The starting design is a helical minibinder of 78 residues that sits against its target chiefly through its second and fourth helices. The target is a retrotransposon Copia-like N-terminal domain-containing protein from Cuscuta subgen. Cuscuta, or possibly one domain of it.

Target sequence: MSNSQSSNVPKNERRKVNDPGSPYFLHSFDIPGLNICGITLRGKENYREWSIVMRNAFRAKWKLGFLDGSITISEDKSGIEDWYTVNSMAVGWLMTSIEPTLRHTIAYMDSVHELWKEKICT

Starting binder: SDDDEAGDGSPESLRIILAAHRSLRRMFRAIARSEDPEAAVREHRDEIDELRRTLRRNRVRLPAPMRRRLDRLAAQAQ

Modelled complex:
Amino acid sequence: MSNSQSSNVPKNERRKVNDPGSPYFLHSFDIPGLNICGITLRGKENYREWSIVMRNAFRAKWKLGFLDGSITISEDKSGIEDWYTVNSMAVGWLMTSIEPTLRHTIAYMDSVHELWKEKICT
Amino acid sequence: SDDDEAGDGSPESLRIILAAHRSLRRMFRAIARSEDPEAAVREHRDEIDELRRTLRRNRVRLPAPMRRRLDRLAAQAQ
């Protein structure tokens, strides 16, 4: 490790992103440019199908709580960083599955929960 | 110590970081709901600048992903 920090539990404590049993855990293949559901949202005509498949994709990654908002930001510094890391990844997953011409209407949403809660194609 | 670490884990620093999170969330939400998001970003310029001043005054360093979000918003407000 380039940093001399060891396996000792650091003052940032046990990071949730490193715990395979936590919803914060990210595999190396979890990248923001991945279309995790395999469907591209094109508009109202496929919104229902897209939303069902996307919800199931988040469930399969154990990230549904980020999507529905039941996982909120932590109140310690490392927890804040972990939340922003996973949330940014999840926003990337959602945005990648949305037809580029539709993205301008939602470009300023900050959390995957807020993005999900807003009706993208209404 | 670190070093370049963010200001520290003090209760005051943490409260400031959480307040910044709430401010960012509120601003992004308002901008997203605006009929003209680009103009709305510019309308929040004073609030963005005040947030950055507060962080600087209190020597609070945001977590990197959060700082990137703020910097991007500030650039868009110019």

Along binder helix 2, Ile17 and Leu18 cover target Ile80, His21 hydrogen-bonds to target Tyr84, and Phe28 lies against target Tyr108 and Asp110. From helix 4, binder Pro65 and Met66 also meet target Tyr84, while binder Arg69 forms a salt bridge with target Asp110. Every structure and every judgment of binding here comes from computation, not experiment.

The first mutant carries phenylalanine in place of Leu18, histidine in place of Phe28 and tyrosine in place of Ala32, and is a poorer predicted binder. In the parent sequence, the best design so far, these helix 2 residues touch target Ile80, Tyr108 and Met109, respectively. The larger rings at 18 and 32 may crowd the interface, but no reliable pose emerges to show it.

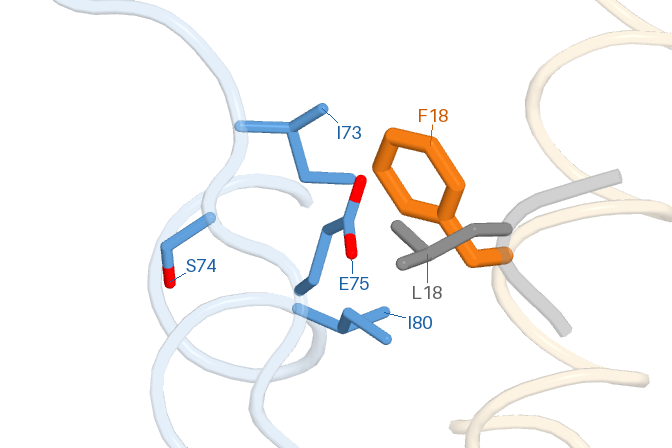
Phenylalanine (orange) in place of binder Leu18 (gray), with target Ile73, Glu75 and Ile80 in blue. Dashes in these pictures mark polar contacts in a single prediction; the text goes by what most predictions agree on, which may be fewer bonds.

With glutamine in place of Arg25, lysine in place of Arg29 and proline in place of Glu35, predicted affinity increases. The salt bridge to target Glu114 passes one turn along helix 2, from position 25 to Lys29, although position 29 remains near the like charge of target Lys117. Gln25 only grazes target Ser111, and Pro35, in a loop, makes no lasting contact. The contacts do not clearly explain the gain. All three edits are kept.

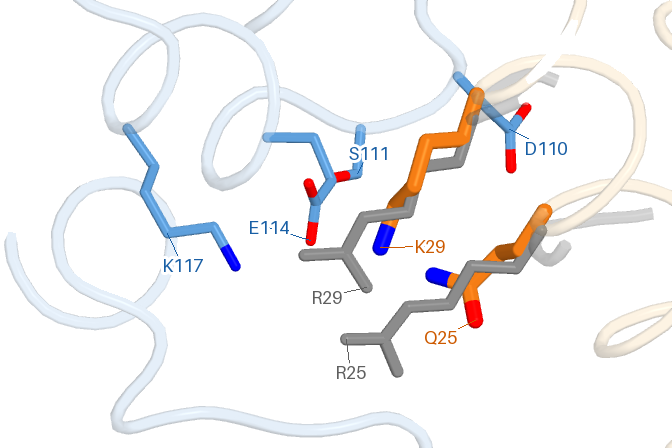
Lysine in place of Arg29 and glutamine in place of Arg25, with target Ser111, Glu114 and Lys117.

Serine in place of Ala30, alanine in place of Glu43 and isoleucine in place of Arg69 give a far better predicted binder. Of these, only position 69 touches the target, trading its salt bridge for packing against target Tyr84 and Asp110. The pose shifts: binder Ile17 reaches target Lys77, binder Leu24 reaches target Tyr84, and binder Phe28 leaves target Tyr108 for Ser111. A fuller nonpolar enclosure of the Tyr84 ring plausibly helps, though no edit is isolated. All three enter the parent sequence.

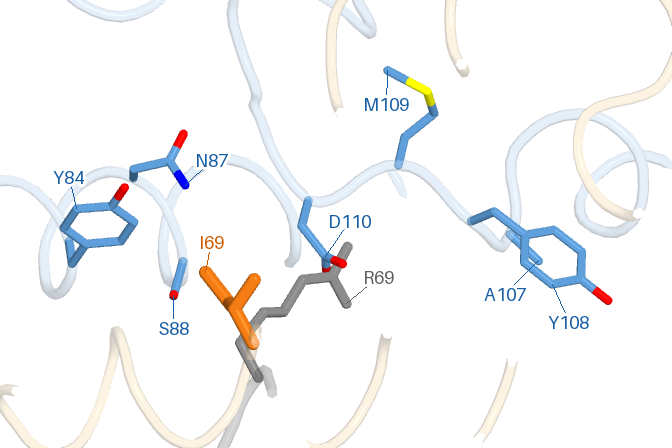
Isoleucine in place of Arg69, with target Tyr84, Tyr108 and Asp110.

Arginine in place of Ala75 and valine in place of Gln76, both in helix 4, leave predicted affinity about the same. Arg75 finds no steady partner, and valine rests on target Tyr108 as glutamine does, suggesting that the amide is dispensable. Binder Pro37 loses touch with that ring. The parent sequence stands.

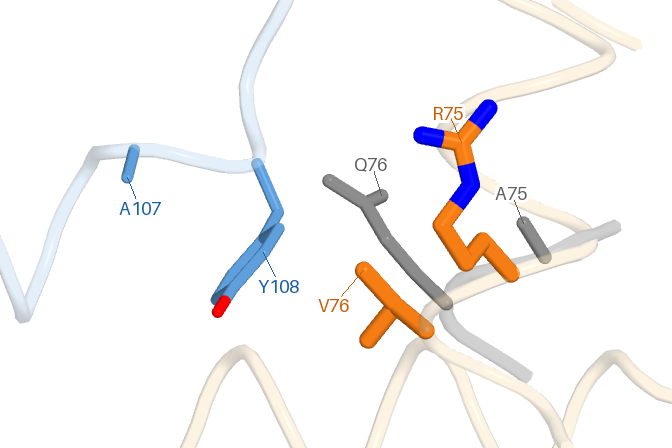
Valine in place of Gln76 and arginine in place of Ala75, with target Ala107 and Tyr108.

A mutant with threonine in place of Gln25 and histidine in place of Phe28 is expected to be a much weaker binder. His28 hydrogen-bonds to target Asp110 but gives up Ser111, and Thr25 has no steady contact. Elsewhere, binder Ile17, Arg33 and Ser34 release target Lys77, Glu118 and Lys119, respectively. The new hydrogen bond apparently cannot repay these losses.

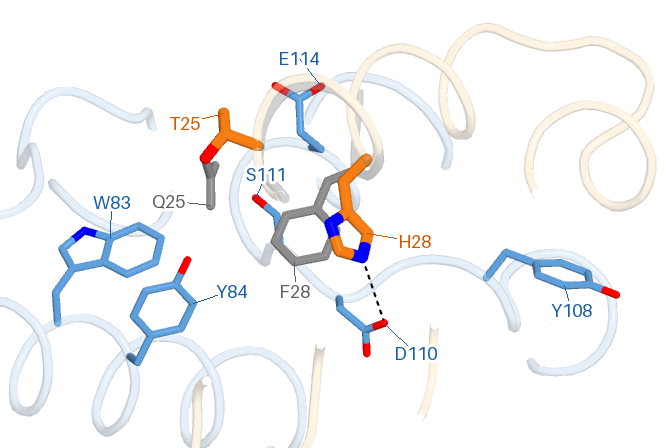
Histidine in place of Phe28 and threonine in place of Gln25, with target Tyr84, Asp110 and Ser111.

With glutamine in place of Glu38 and serine in place of Arg72, predicted affinity decreases sharply. In the parent sequence, Glu38 of helix 3 leans on target Tyr108, while Arg72 of helix 4 pairs with target Asp110 and hydrogen-bonds to the backbone of target Ala107. Serine has neither the charge nor the reach for this, a likely cost, though the mutant cannot be placed with confidence.

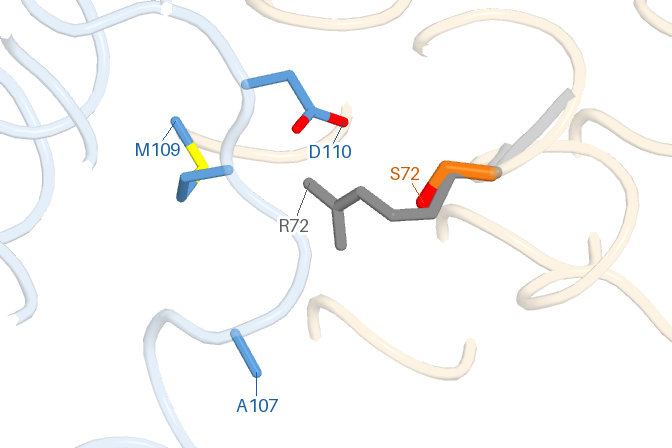
Serine in place of Arg72, overlaid on the parent pose with target Ala107, Met109 and Asp110.

Aspartate in place of Ile17 and tyrosine in place of Pro63 make a far poorer predicted binder, with no dependable pose. Ile17 ordinarily lies on target Lys77 and Ile80, and the loop residue Pro63 on target Lys77 and Glu81. Stripping water from a carboxylate beside an isoleucine could be costly, as could loosening the loop by removing its proline.

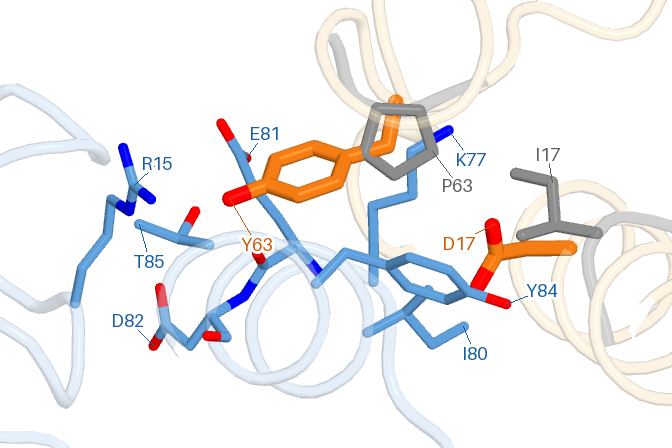
Tyrosine in place of Pro63 and aspartate in place of Ile17, overlaid on the parent pose with target Lys77, Ile80 and Glu81.

Glycine in place of Leu14, arginine in place of Lys29 and lysine in place of Ala32 bring a large decrease in predicted affinity. Gly14 loses leucine's contact with target Asp76, and Arg29 leaves target Glu114. Lys32 gains a salt bridge to target Glu118 but forfeits alanine's packing on target Glu114 and its backbone hydrogen bond to target Lys119. A small residue here may let helix 2 approach closely, and glycine may also destabilize that helix.

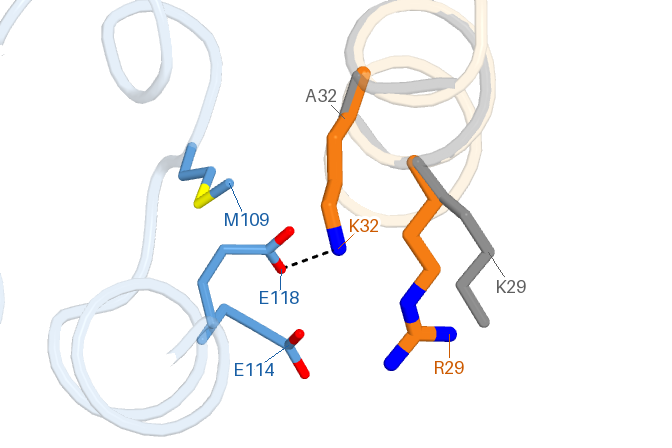
Lysine in place of Ala32 and arginine in place of Lys29, with the parent overlaid on the new pose beside target Met109, Glu114 and Glu118.

The mutant bearing glutamate in place of Asp4, valine in place of Ala6 and methionine in place of Arg33 is expected to be a far weaker binder. The two helix 1 positions have no regular target contact in the parent sequence, whereas Arg33, late in helix 2, forms a salt bridge with target Glu118. Losing that charge pair is the simplest explanation, but the pose is uncertain and indirect effects remain possible.

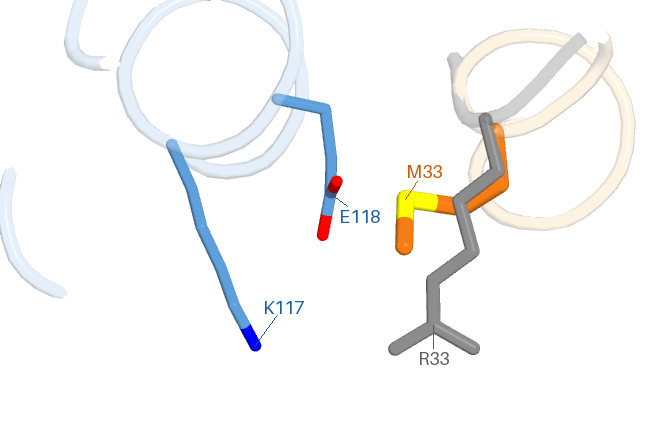
Methionine in place of Arg33, overlaid on the parent pose with target Lys117 and Glu118.

Phenylalanine in place of Glu38 and asparagine in place of Arg72 yield a much poorer predicted binder. Phe38 still meets target Tyr108, but Asn72 holds neither Asp110 nor Ala107 of the target, and binder Ile17, Leu24 and Ala32 each shed some packing. Suspicion again falls on the missing arginine.

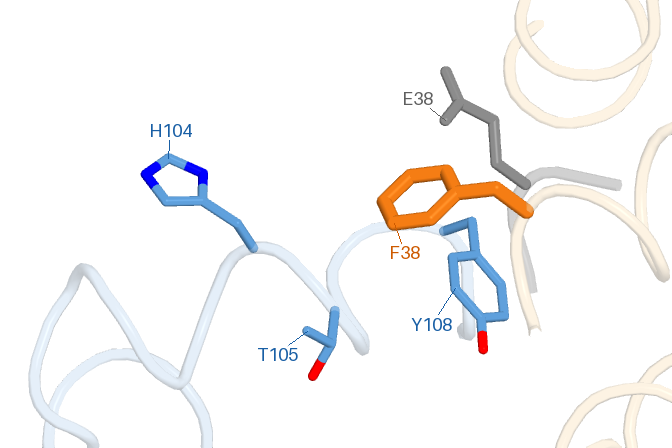
Phenylalanine in place of Glu38, with target His104, Thr105 and Tyr108.

With glutamate in place of Ala6, glycine in place of Ser34 and valine in place of Arg72, predicted affinity decreases steeply, and no convincing pose is found. Valine cannot reproduce arginine's polar bonds to target Asp110 and Ala107. Glycine may also slacken the loop where Ser34 makes a backbone hydrogen bond to target Lys119.

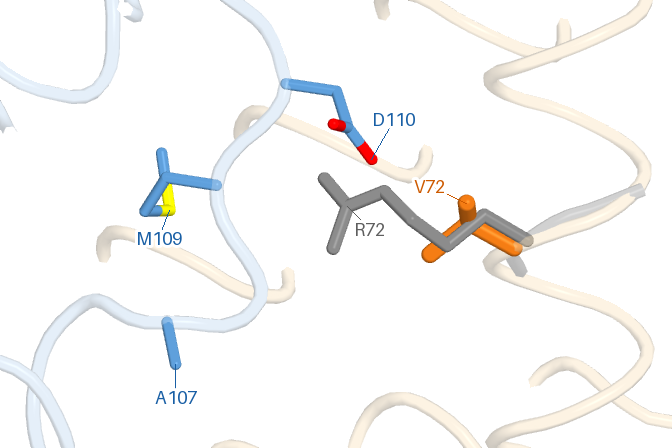
Valine in place of Arg72, overlaid on the parent pose with target Ala107, Met109 and Asp110.

Isoleucine in place of Asp2, glutamine in place of Glu5 and serine in place of Ile17 are expected to make a much weaker binder. Its placement is unresolved, but of these residues only Ile17 engages the target in the parent sequence. Serine, like aspartate, is short and polar, and probably leaves target Ile80 and the hydrocarbon stem of target Lys77 poorly covered.

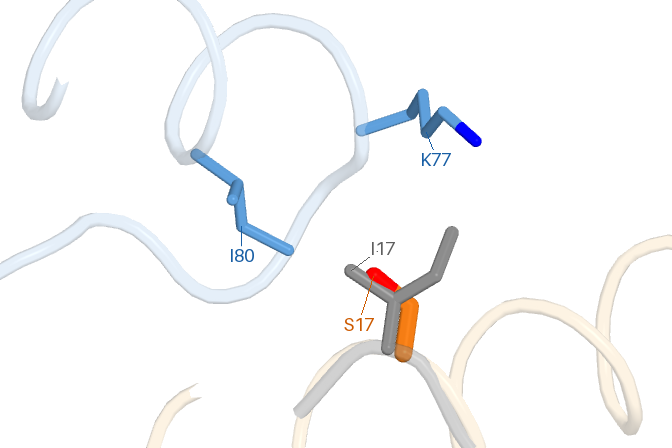
Serine in place of Ile17, overlaid on the parent pose with target Lys77 and Ile80.

A mutant combining arginine in place of Leu18, valine in place of Phe28 and isoleucine in place of Arg33 is a far poorer predicted binder. It brings charge beside target Ile80, removes the ring lying on target Asp110 and Ser111, and cannot form the salt bridge to target Glu118. Any of these could matter, and there is no trustworthy pose to distinguish them.

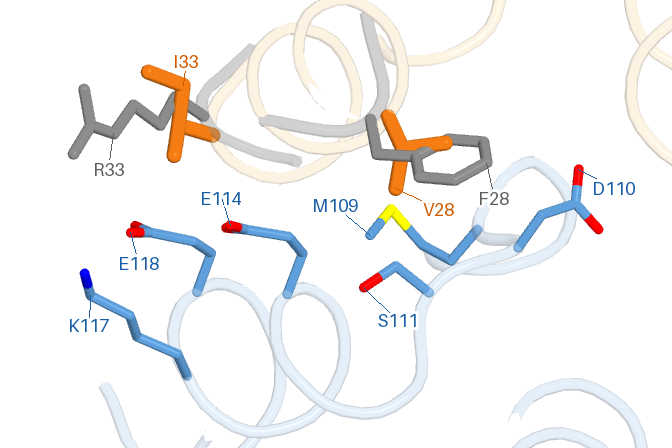
Valine in place of Phe28 and isoleucine in place of Arg33, overlaid on the parent pose with target Asp110, Ser111 and Glu118.

With glutamate in place of Leu14 and valine in place of Gln76, predicted affinity increases. Position 14 moves from target Asp76 to Lys77, a suitable neighbor for an acid, although the modelled contact is packing and not a salt bridge. Binder His21 and Met66 now reach target Ile80, and binder Arg22 pairs with target Glu75. Val76 stays on target Tyr108, which binder Pro37 leaves. Because valine makes little difference alongside Arg75, Glu14 seems the likelier contributor, but it is not tested alone. Both edits are carried forward.

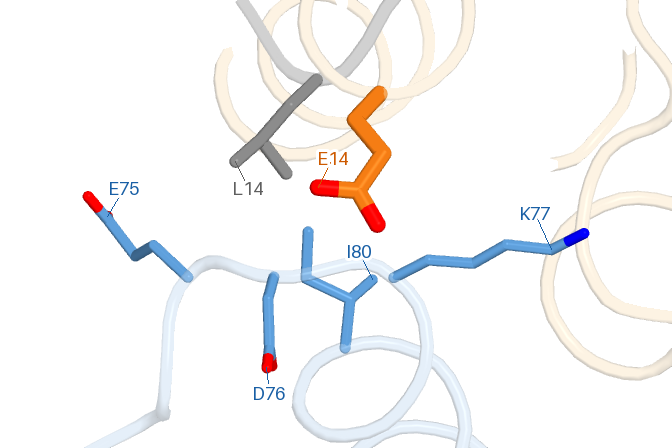
Glutamate in place of Leu14, with target Glu75, Asp76, Lys77 and Ile80.

Tyrosine in place of His21 and threonine in place of Met66 produce a much poorer predicted binder that lacks a settled pose. Both original residues press on target Ile80 and Tyr84, with histidine also touching target Ile73 and hydrogen-bonding to Tyr84. Tyrosine may be too large for histidine's niche, and threonine too short to fill methionine's.

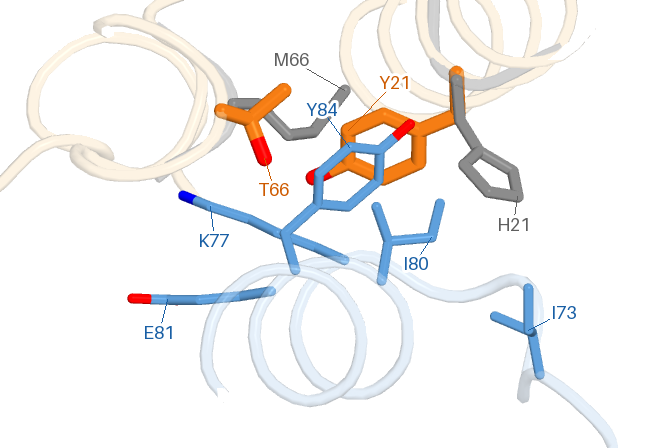
Tyrosine in place of His21 and threonine in place of Met66, overlaid on the parent pose with target Ile73, Ile80 and Tyr84.

For isoleucine in place of Arg22, phenylalanine in place of Leu24 and methionine in place of Pro65, predicted affinity decreases greatly. Isoleucine cannot keep the salt bridge to target Glu75, and the other edits enlarge residues already touching target Tyr84. Crowding is plausible, but remains a guess without a reliable model of the complex.

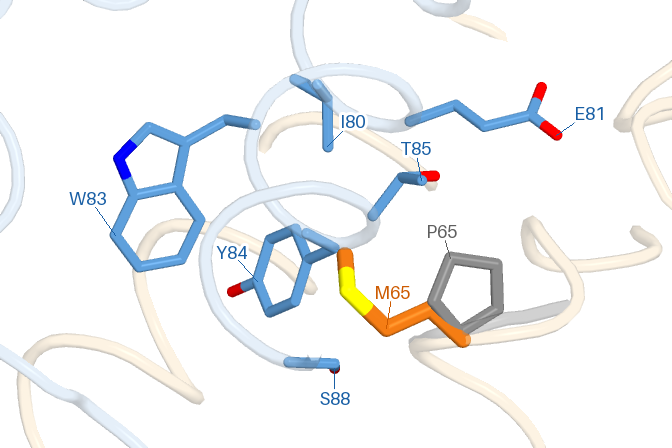
Methionine in place of Pro65, overlaid on the parent pose with target Glu81, Tyr84 and Thr85.

Phenylalanine in place of Leu24, methionine in place of Phe28 and leucine in place of Ile69 are expected to give a far weaker binder, with no well-defined pose. All three positions adjoin target Tyr84 in the parent sequence, where Phe28 also reaches target Trp83. Since every replacement is nonpolar, the result suggests that shape matters here as well as hydrophobicity.

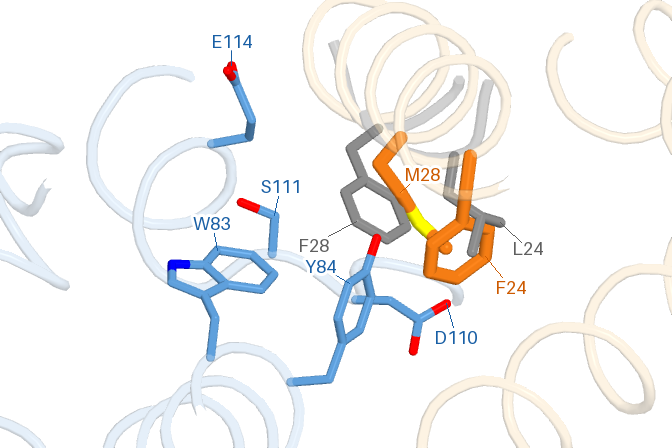
Methionine in place of Phe28 and phenylalanine in place of Leu24, overlaid on the parent pose with target Trp83, Tyr84 and Asp110.

The mutant with threonine in place of Asp8, tyrosine in place of Phe28 and glutamate in place of Pro63 is a much poorer predicted binder. Asp8, in a loop, merely brushes target Lys77. The added hydroxyl at 28 may fit badly near target Trp83 and Tyr84, and Glu63 may repel target Glu81, though the pose is too uncertain to confirm either idea.

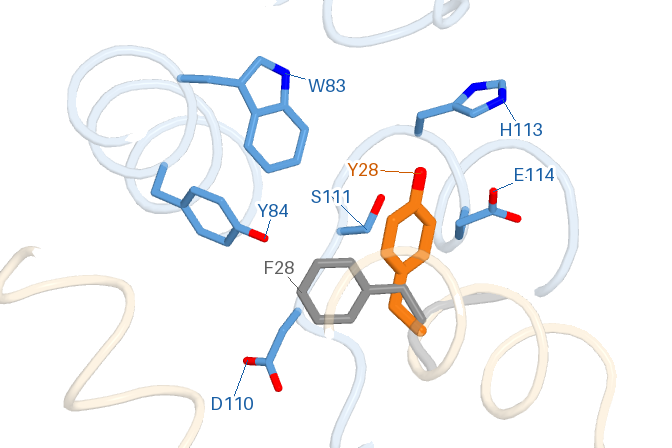
Tyrosine in place of Phe28, overlaid on the parent pose with target Trp83, Tyr84, Asp110 and Ser111.

The best design overall is the mutant that introduces Glu14 and Val76, having inherited Gln25, Lys29, Ser30, Pro35, Ala43 and Ile69. It is a far better predicted binder than the starting design, and its interface is modelled with confidence.

Final binder: SDDDEAGDGSPESERIILAAHRSLQRMFKSIARSPDPEAAVRAHRDEIDELRRTLRRNRVRLPAPMRRILDRLAAVAQ

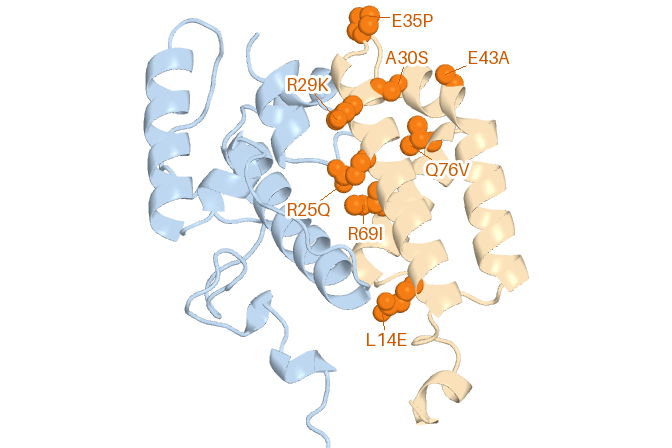
The final complex, with the target pale blue, the binder pale orange and side chains that differ from the start as orange spheres.

The predictions favor a closely fitted, mostly nonpolar surface around target Ile80 and Tyr84, although edits made in groups leave each position's preference an inference. On the binder, this means aliphatic side chains at 17, 18, 24 and 69, phenylalanine at 28, proline at 63 and 65, and methionine at 66, with His21 and Gln25 hydrogen-bonding to target Tyr84. Around this center they favor complementary charges: binder Arg72 at target Asp110, binder Arg22 at target Glu75, binder Arg33 near target Glu118 and binder Glu14 beside target Lys77. Small residues at binder positions 32 and 34 suit the backbone hydrogen bonds to target Lys119, while position 76 accepts glutamine or valine against target Tyr108. The binder edits they disfavor are short polar residues at 17, loss of arginine at 33 or 72, added bulk at 21, 24 or 32, and any of the tested replacements for Phe28, even one as similar as tyrosine.